Engineer: The target is a putative endonuclease SegE-like GIY-YIG domain-containing protein from Acetobacteraceae.

Target sequence: MYEVGHWQSPYTEDQINSSAGFTYLITHRESGVMYVGKKFTQSIRRKPVKGKVRKRKEVSRSNWLTYTSSSKYVNEGISKFGKNAFEFEILNIYSSRAETNYGELEEQVRRDVLRARDSEGNFQYCNLNIMCRFYRDKAKP

Starting binder: MEEEEEARRRGVSPETLLRRLQRILEDFEEEIERRKEKGEDDEEDREHDEQIYQILMRMLEEVMRQ

Folding the sequences together gives this model.
Amino acid sequence: MYEVGHWQSPYTEDQINSSAGFTYLITHRESGVMYVGKKFTQSIRRKPVKGKVRKRKEVSRSNWLTYTSSSKYVNEGISKFGKNAFEFEILNIYSSRAETNYGELEEQVRRDVLRARDSEGNFQYCNLNIMCRFYRDKAKP
Amino acid sequence: MEEEEEARRRGVSPETLLRRLQRILEDFEEEIERRKEKGEDDEEDREHDEQIYQILMRMLEEVMRQ
């Protein structure tokens, strides 16, 4: 295991930078509540090319090294309790954006992030949706 | 045997994963139909839905191979 910024990772920084993205697990240390997400390691921008109709694709490194989460719950928790209240773990790296999306969905389904509960009946994950199509609120009768 | 035991240790058996995938596919098909009935179906949504469908079918194929 490597420490890469705030990430605990089975991969080196060079391996992550060479990937297209990774899946991750964030854990609030005290409560044990978790979040599963993904992060692309590259930013893709389409820029106009002088004298051409078609835009040019520009690729640069994303902010993955300093990135924490898209989760409102996690980000509010960081604001209240500090970043050290959470553990940040890289699960897997992927060779394409499509594979990264596959990996995120696989992890979220395998862990049942919208429904999984602990022995006290509390949600184990703070994920509120899967791919903006499956929502925790709709899963309740 | 070791693979099945490891999956149980991670809290997921192949049978459980299959059941979860089938449930998700059912929910997904219902959501797509709901949006079509309400006229909320545009091209970006169709492209996004196609990506999700391909991922779910790939996961289903992987589980059935086990």

Analyst: All structures and binding outcomes here are computed predictions, not measurements.

Engineer: The first trial is R20G+R23Y+E31L. Binder R20 forms a salt bridge with target D112 and a hydrogen bond to the R110 backbone. Binder R23 lies against target R115, and binder E31 grazes target R133 and K138. Is binding predicted to tighten?

Analyst: No, it is predicted to weaken, and no reliable pose emerges. Glycine gives up R20's polar contacts and can destabilize a helix, which may explain it, but the three changes can't be separated.

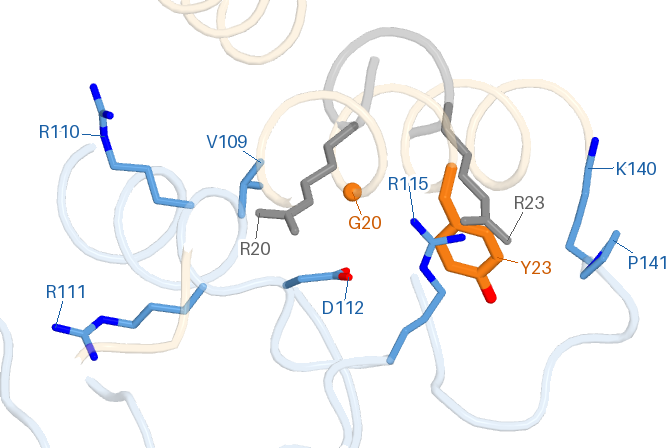
R20G and R23Y near target R110, D112, R115 and K140, with old side chains gray, new ones orange and target residues blue. In every panel, a dashed line is a polar contact in that particular model; the description keeps to bonds found in a majority of the models.

Engineer: Binder L21, in helix 2, rests on target V109. Does L21F reduce the predicted affinity?

Analyst: Yes, it seems to, and the binder's placement becomes uncertain. Phenylalanine is also hydrophobic, so its larger, rigid ring is the likely problem.

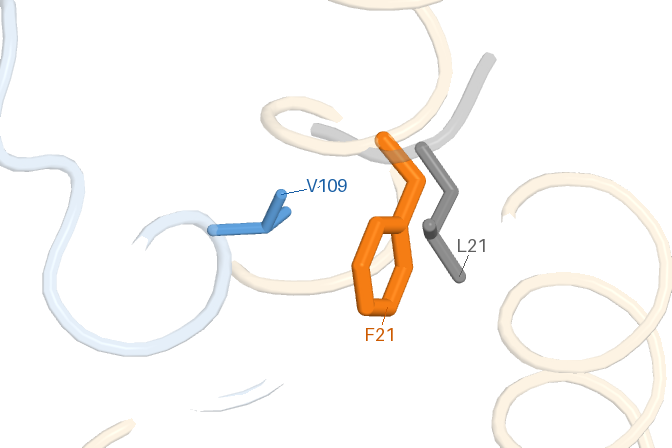
L21F beside target V109.

Engineer: Binder I24 sits against target V109 and F134. How does modelled binding shift, if at all, with I24R?

Analyst: It shifts downward, with no convincing complex. Arginine probably puts a charge between nonpolar side chains, where losing its surrounding water is costly.

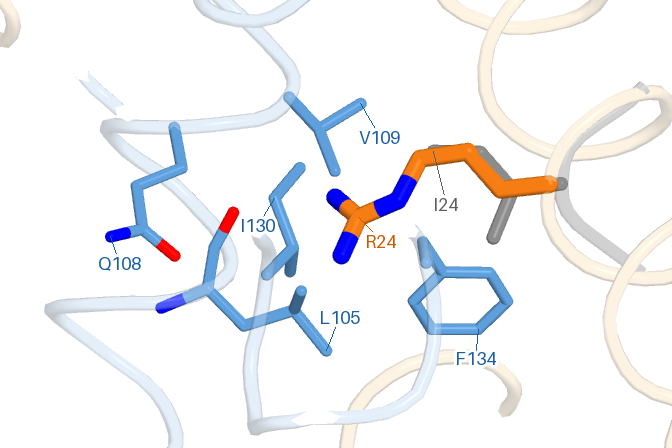
I24R laid onto the earlier pose, near target L105, V109 and F134.

Engineer: R10, in a binder loop, has no consistent target contact. Is the binder improved by R10K?

Analyst: It appears not; predicted binding is about the same. K10 only brushes target R110. Elsewhere, binder R23 gains a hydrogen bond to the target's K140 backbone, while binder I55 loses contact with target M131. Keeping the charge at a peripheral site seems to matter little.

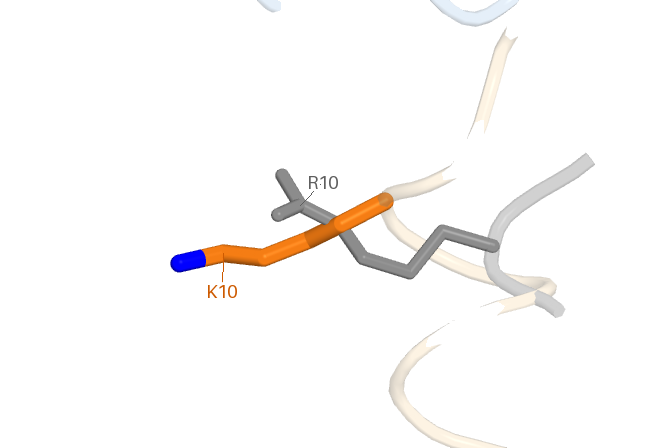
R10K with the old binder laid onto the new pose, and no target residue close enough to draw.

Engineer: Binder F28 touches target F134, binder R35 is near the like-charged target R133, and binder L56 meets target L105. True or false: with F28V+R35Y+L56I, predicted binding falls below the parent's.

Analyst: True, and the pose is no longer dependable. Valine has less reach than phenylalanine, and both valine and isoleucine branch near the backbone, which suits helices less well than leucine's shape. Any of the three changes could be responsible.

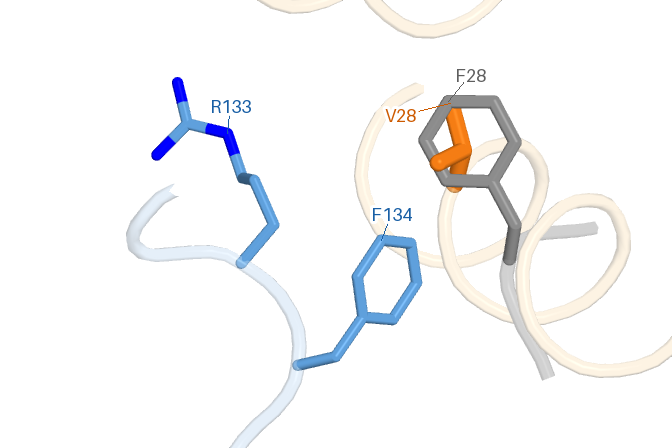
F28V near target R133 and F134.

Engineer: Binder R58, in helix 3, forms a salt bridge with target E99 and leans on Y102. Does R58L lose or gain predicted affinity?

Analyst: It loses affinity in the prediction, and no clear binding mode remains. Leucine might still cover the tyrosine but cannot pair with glutamate, suggesting that the charge matters.

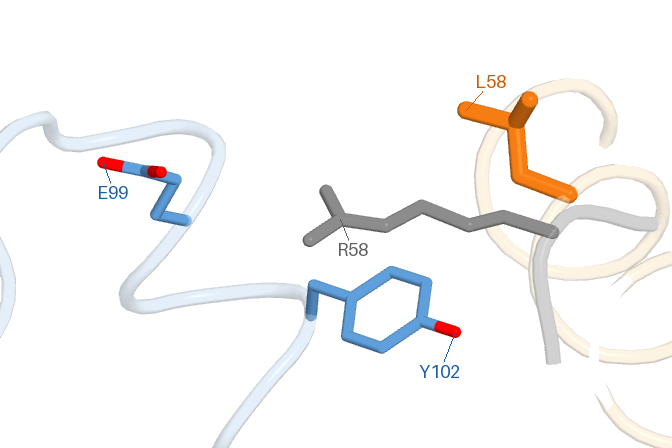
R58L beside target E99 and Y102.

Engineer: Binder L17, in helix 2, lies along target R110. Is L17R expected to bind more tightly than the parent?

Analyst: No, less tightly, and its position on the target is unresolved. Leucine can nestle against an arginine's nonpolar stem; a second arginine probably fits less well and adds repulsion.

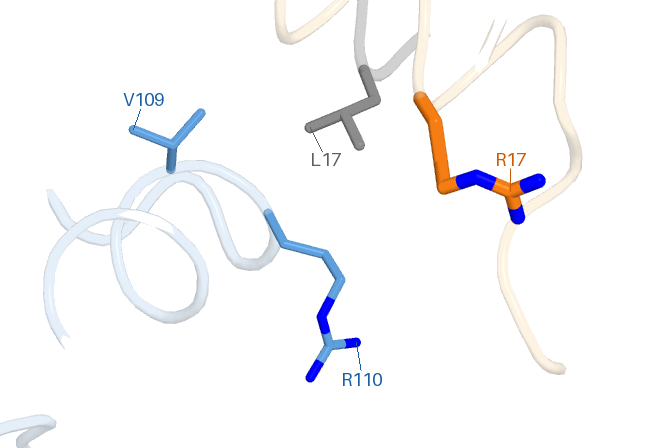
L17R near target V109 and R110.

Engineer: Binder I55, in helix 3, contacts target Y102, L105 and M131. Does I55M reduce affinity?

Analyst: No, predicted affinity rises sharply, and this becomes the parent. M55 keeps those contacts and also reaches target N101. Binder M59 gains a hydrogen bond involving backbone with target Y102, though binder E62 comes near the like-charged target E106. Methionine's longer, unbranched chain probably follows this surface more closely.

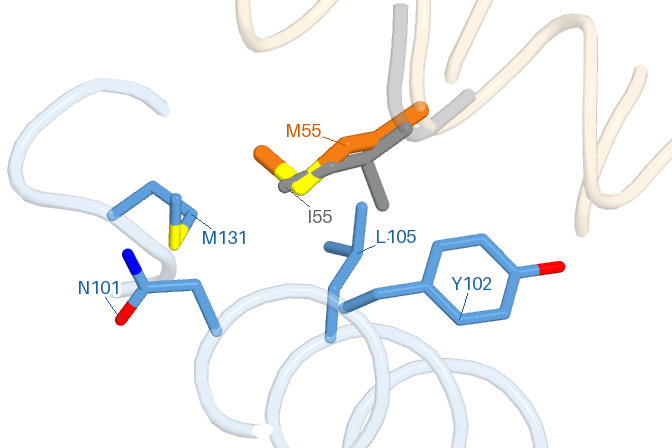
I55M among target N101, Y102, L105 and M131.

Engineer: Binder A7, in helix 1, makes no lasting contact with the target. Does predicted binding shift with A7N?

Analyst: Not appreciably, so the parent stays. N7 makes no lasting contact either, and its amide presumably has no partner within reach.

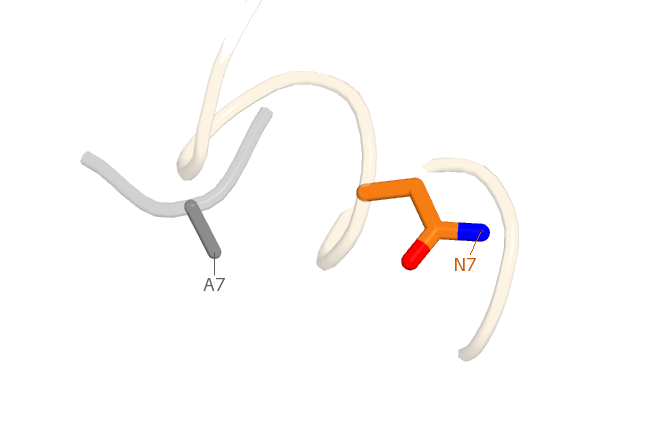
A7N with the old binder laid onto the new pose, and no target residue near enough to show.

Engineer: Binder R9 has no steady contact, binder R10 skims target R110, and binder I24 still sits on target V109 and F134. Is the binder improved by R9T+R10G+I24L?

Analyst: It appears so, by a large predicted margin, and all three are carried forward. L24 keeps the same nonpolar partners, while T9 and G10 lightly touch target R111. Helix 1 now engages: binder E4 meets target D118 and Q124, and binder A7 makes a backbone hydrogen bond with target Y125. Binder D27 loses its salt bridge to target R115. Removing two arginines may let helix 1 approach the positive R110 and R111, but no single change can take the credit.

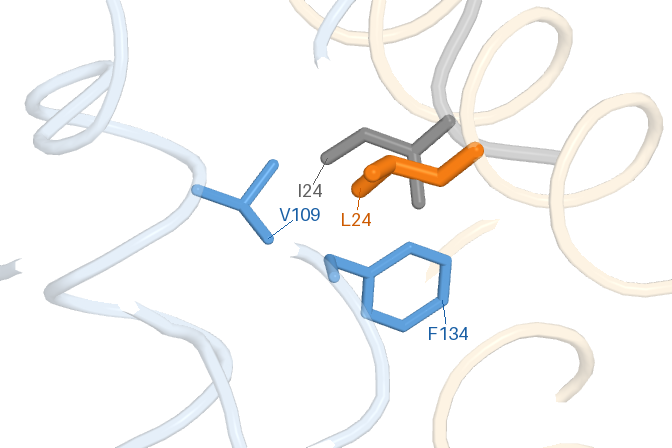
I24L beside target V109 and F134.

Engineer: Now take A7N on this parent, where binder A7 has that bond to target Y125. True or false: predicted binding drops.

Analyst: False; it is predicted to bind better, and becomes the parent. N7 keeps the bond and settles against target R111 and A116, while binder R8 gains its own backbone hydrogen bond with Y125. The same change was neutral earlier, so it probably pays only once helix 1 lies against the target.

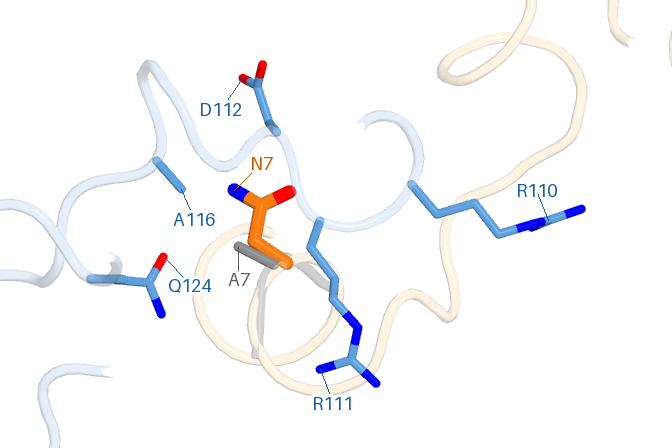
A7N near target R111, A116 and Q124.

Engineer: Binder G10 grazes target R110 and R111, binder D27 has no steady partner, and binder M59 lies across target Y102, L105, E106 and V109. Does G10N+D27N+M59R lose or gain affinity?

Analyst: It loses heavily in the prediction and has no trustworthy pose. Arginine on that largely nonpolar patch is a plausible cause, despite the nearby E106. So is losing glycine's freedom in the loop; this trial can't distinguish them.

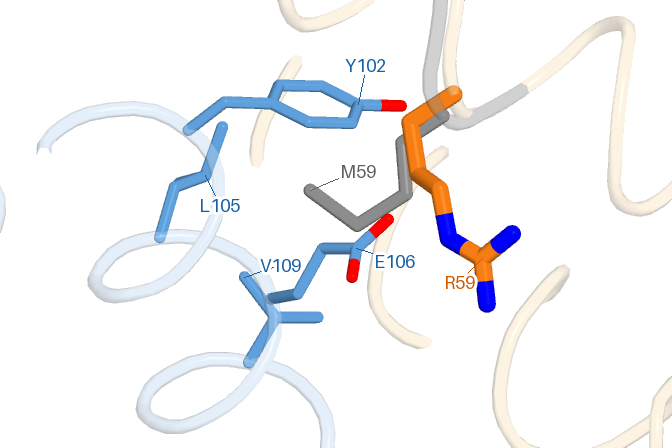
M59R near target Y102, L105, E106 and V109.

Engineer: Binder E4 lies against the like-charged target D118 and hydrogen-bonds with S119 and Q124. Is E4A predicted to bind more tightly?

Analyst: No, more weakly. A4 has no steady contact, and binder N7 loses its hold on target R111, A116 and Y125. Glutamate seems to anchor helix 1, outweighing any repulsion from D118.

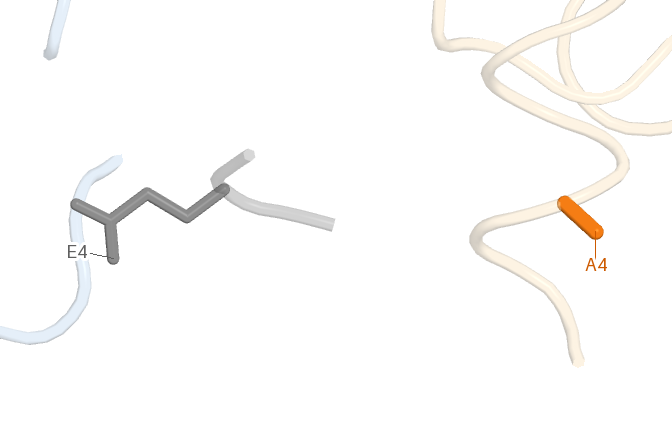
E4A with the old binder laid onto the new pose, and no target residue within drawing range.

Engineer: Binder L17 still rests on target R110. Does L17Y reduce affinity?

Analyst: Yes, predicted affinity falls. Y17 touches both R110 and V109, and binder N7 gains a hydrogen bond to target Q124. However, binder R20 and L24 lose contacts with V109, and N7 leaves target R111. The ring may displace its neighbours. With arginine also faring worse, this site seems to prefer a compact nonpolar residue.

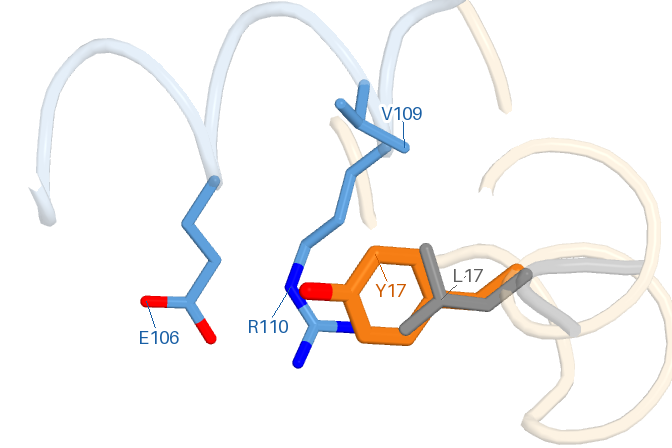
L17Y near target E106, V109 and R110.

Engineer: Binder R8 touches target M34 and makes backbone hydrogen bonds with R111 and Y125. Binder R23 is near target R115 and bonds to the K140 backbone, while binder E30 has no steady contact. How does binding shift with R8V+R23E+E30D?

Analyst: Steeply downward, in the prediction. E23 forms a salt bridge with target R115, but V8 and D30 make no steady contact, and binder E4 lets go of target D118 and S119. Loosening helix 1 may cost more than the bridge returns, though R8V isn't tested alone.

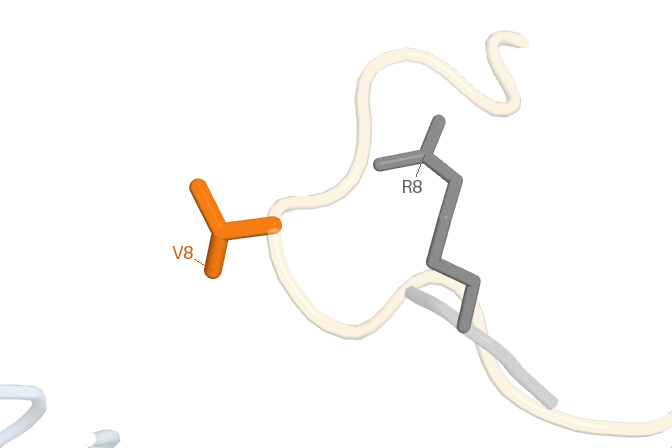
R8V with the old binder laid onto the new pose, and no target residue close enough to appear.

Engineer: Binder D27, in helix 2, still lacks a steady partner. Is the binder improved by D27E?

Analyst: It appears not; predicted binding holds level, and the parent stays. The longer E27 reaches target R115 for a salt bridge, while binder I52 loses contact with target F134. These may cancel, or the bridge may simply be worth little in competition with water.

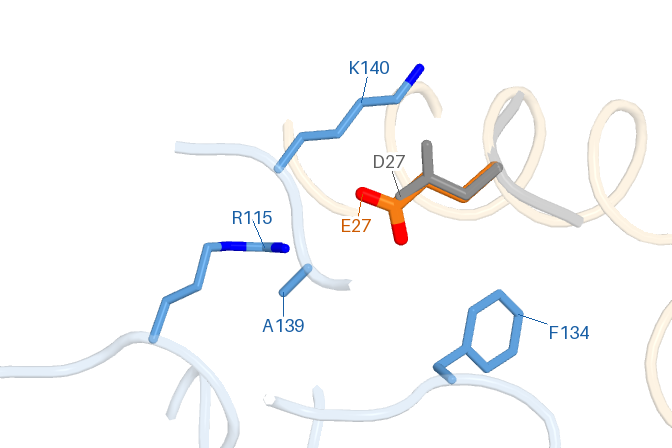
D27E near target R115, F134 and K140.

Engineer: Binder V12 touches target R110, binder F28 lies on target R133 and F134, and binder M59 covers target Y102, L105, E106 and V109. True or false: V12P+F28L+M59L binds less well than the parent.

Analyst: False; it is predicted to bind about as well, and isn't kept. P12 retains R110, L28 retains F134 but not R133, and L59 retains its partners except L105. These nonpolar replacements seem tolerable together. Binder E4 also loses target D118 and S119, and the contacts don't explain why that costs so little here.

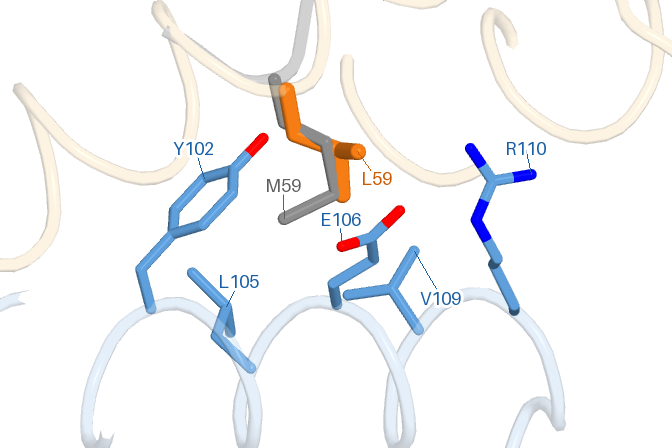
M59L near target Y102, L105, E106 and V109.

Engineer: Which design is best overall?

Analyst: The one carrying A7N+R9T+R10G+I24L+I55M. It is predicted to bind far better than the start, with a confidently modelled interface.

Final binder: MEEEEENRTGGVSPETLLRRLQRLLEDFEEEIERRKEKGEDDEEDREHDEQIYQMLMRMLEEVMRQ

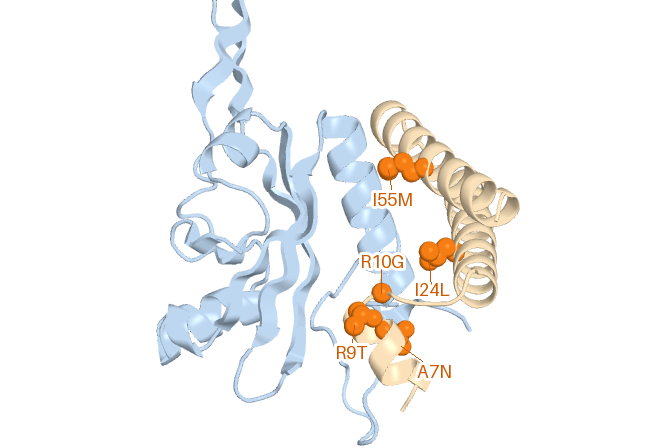
The final complex, with the target pale blue, the binder pale orange and side chains that differ from the start as orange spheres.

Engineer: What does this target want from a binder?

Analyst: The predictions favor nonpolar coverage of target Y102, L105, V109, M131 and F134 by binder positions 21, 24, 28, 52, 55, 56 and 59. Flexible methionine at 55 is the clearest single gain. Leucine suits 21 and 24, as well as 17, against target R110.

Around that patch, they favor keeping binder R58 paired with target E99. The best design also pairs binder R20 with target D112, and binder D45 and D49 with target R133, though those weren't tested individually. Helix 1 adds predicted affinity when it lies along target R111, A116, S119, Q124 and Y125, with glutamate at 4 and asparagine at 7, in a design that also has R8, T9 and G10.

The predictions argue against rings at binder positions 17 and 21, arginine at 17, 24 and possibly 59, and trimming E4 to alanine. New salt bridges to target R115 bring no net predicted gain in the variants that form them.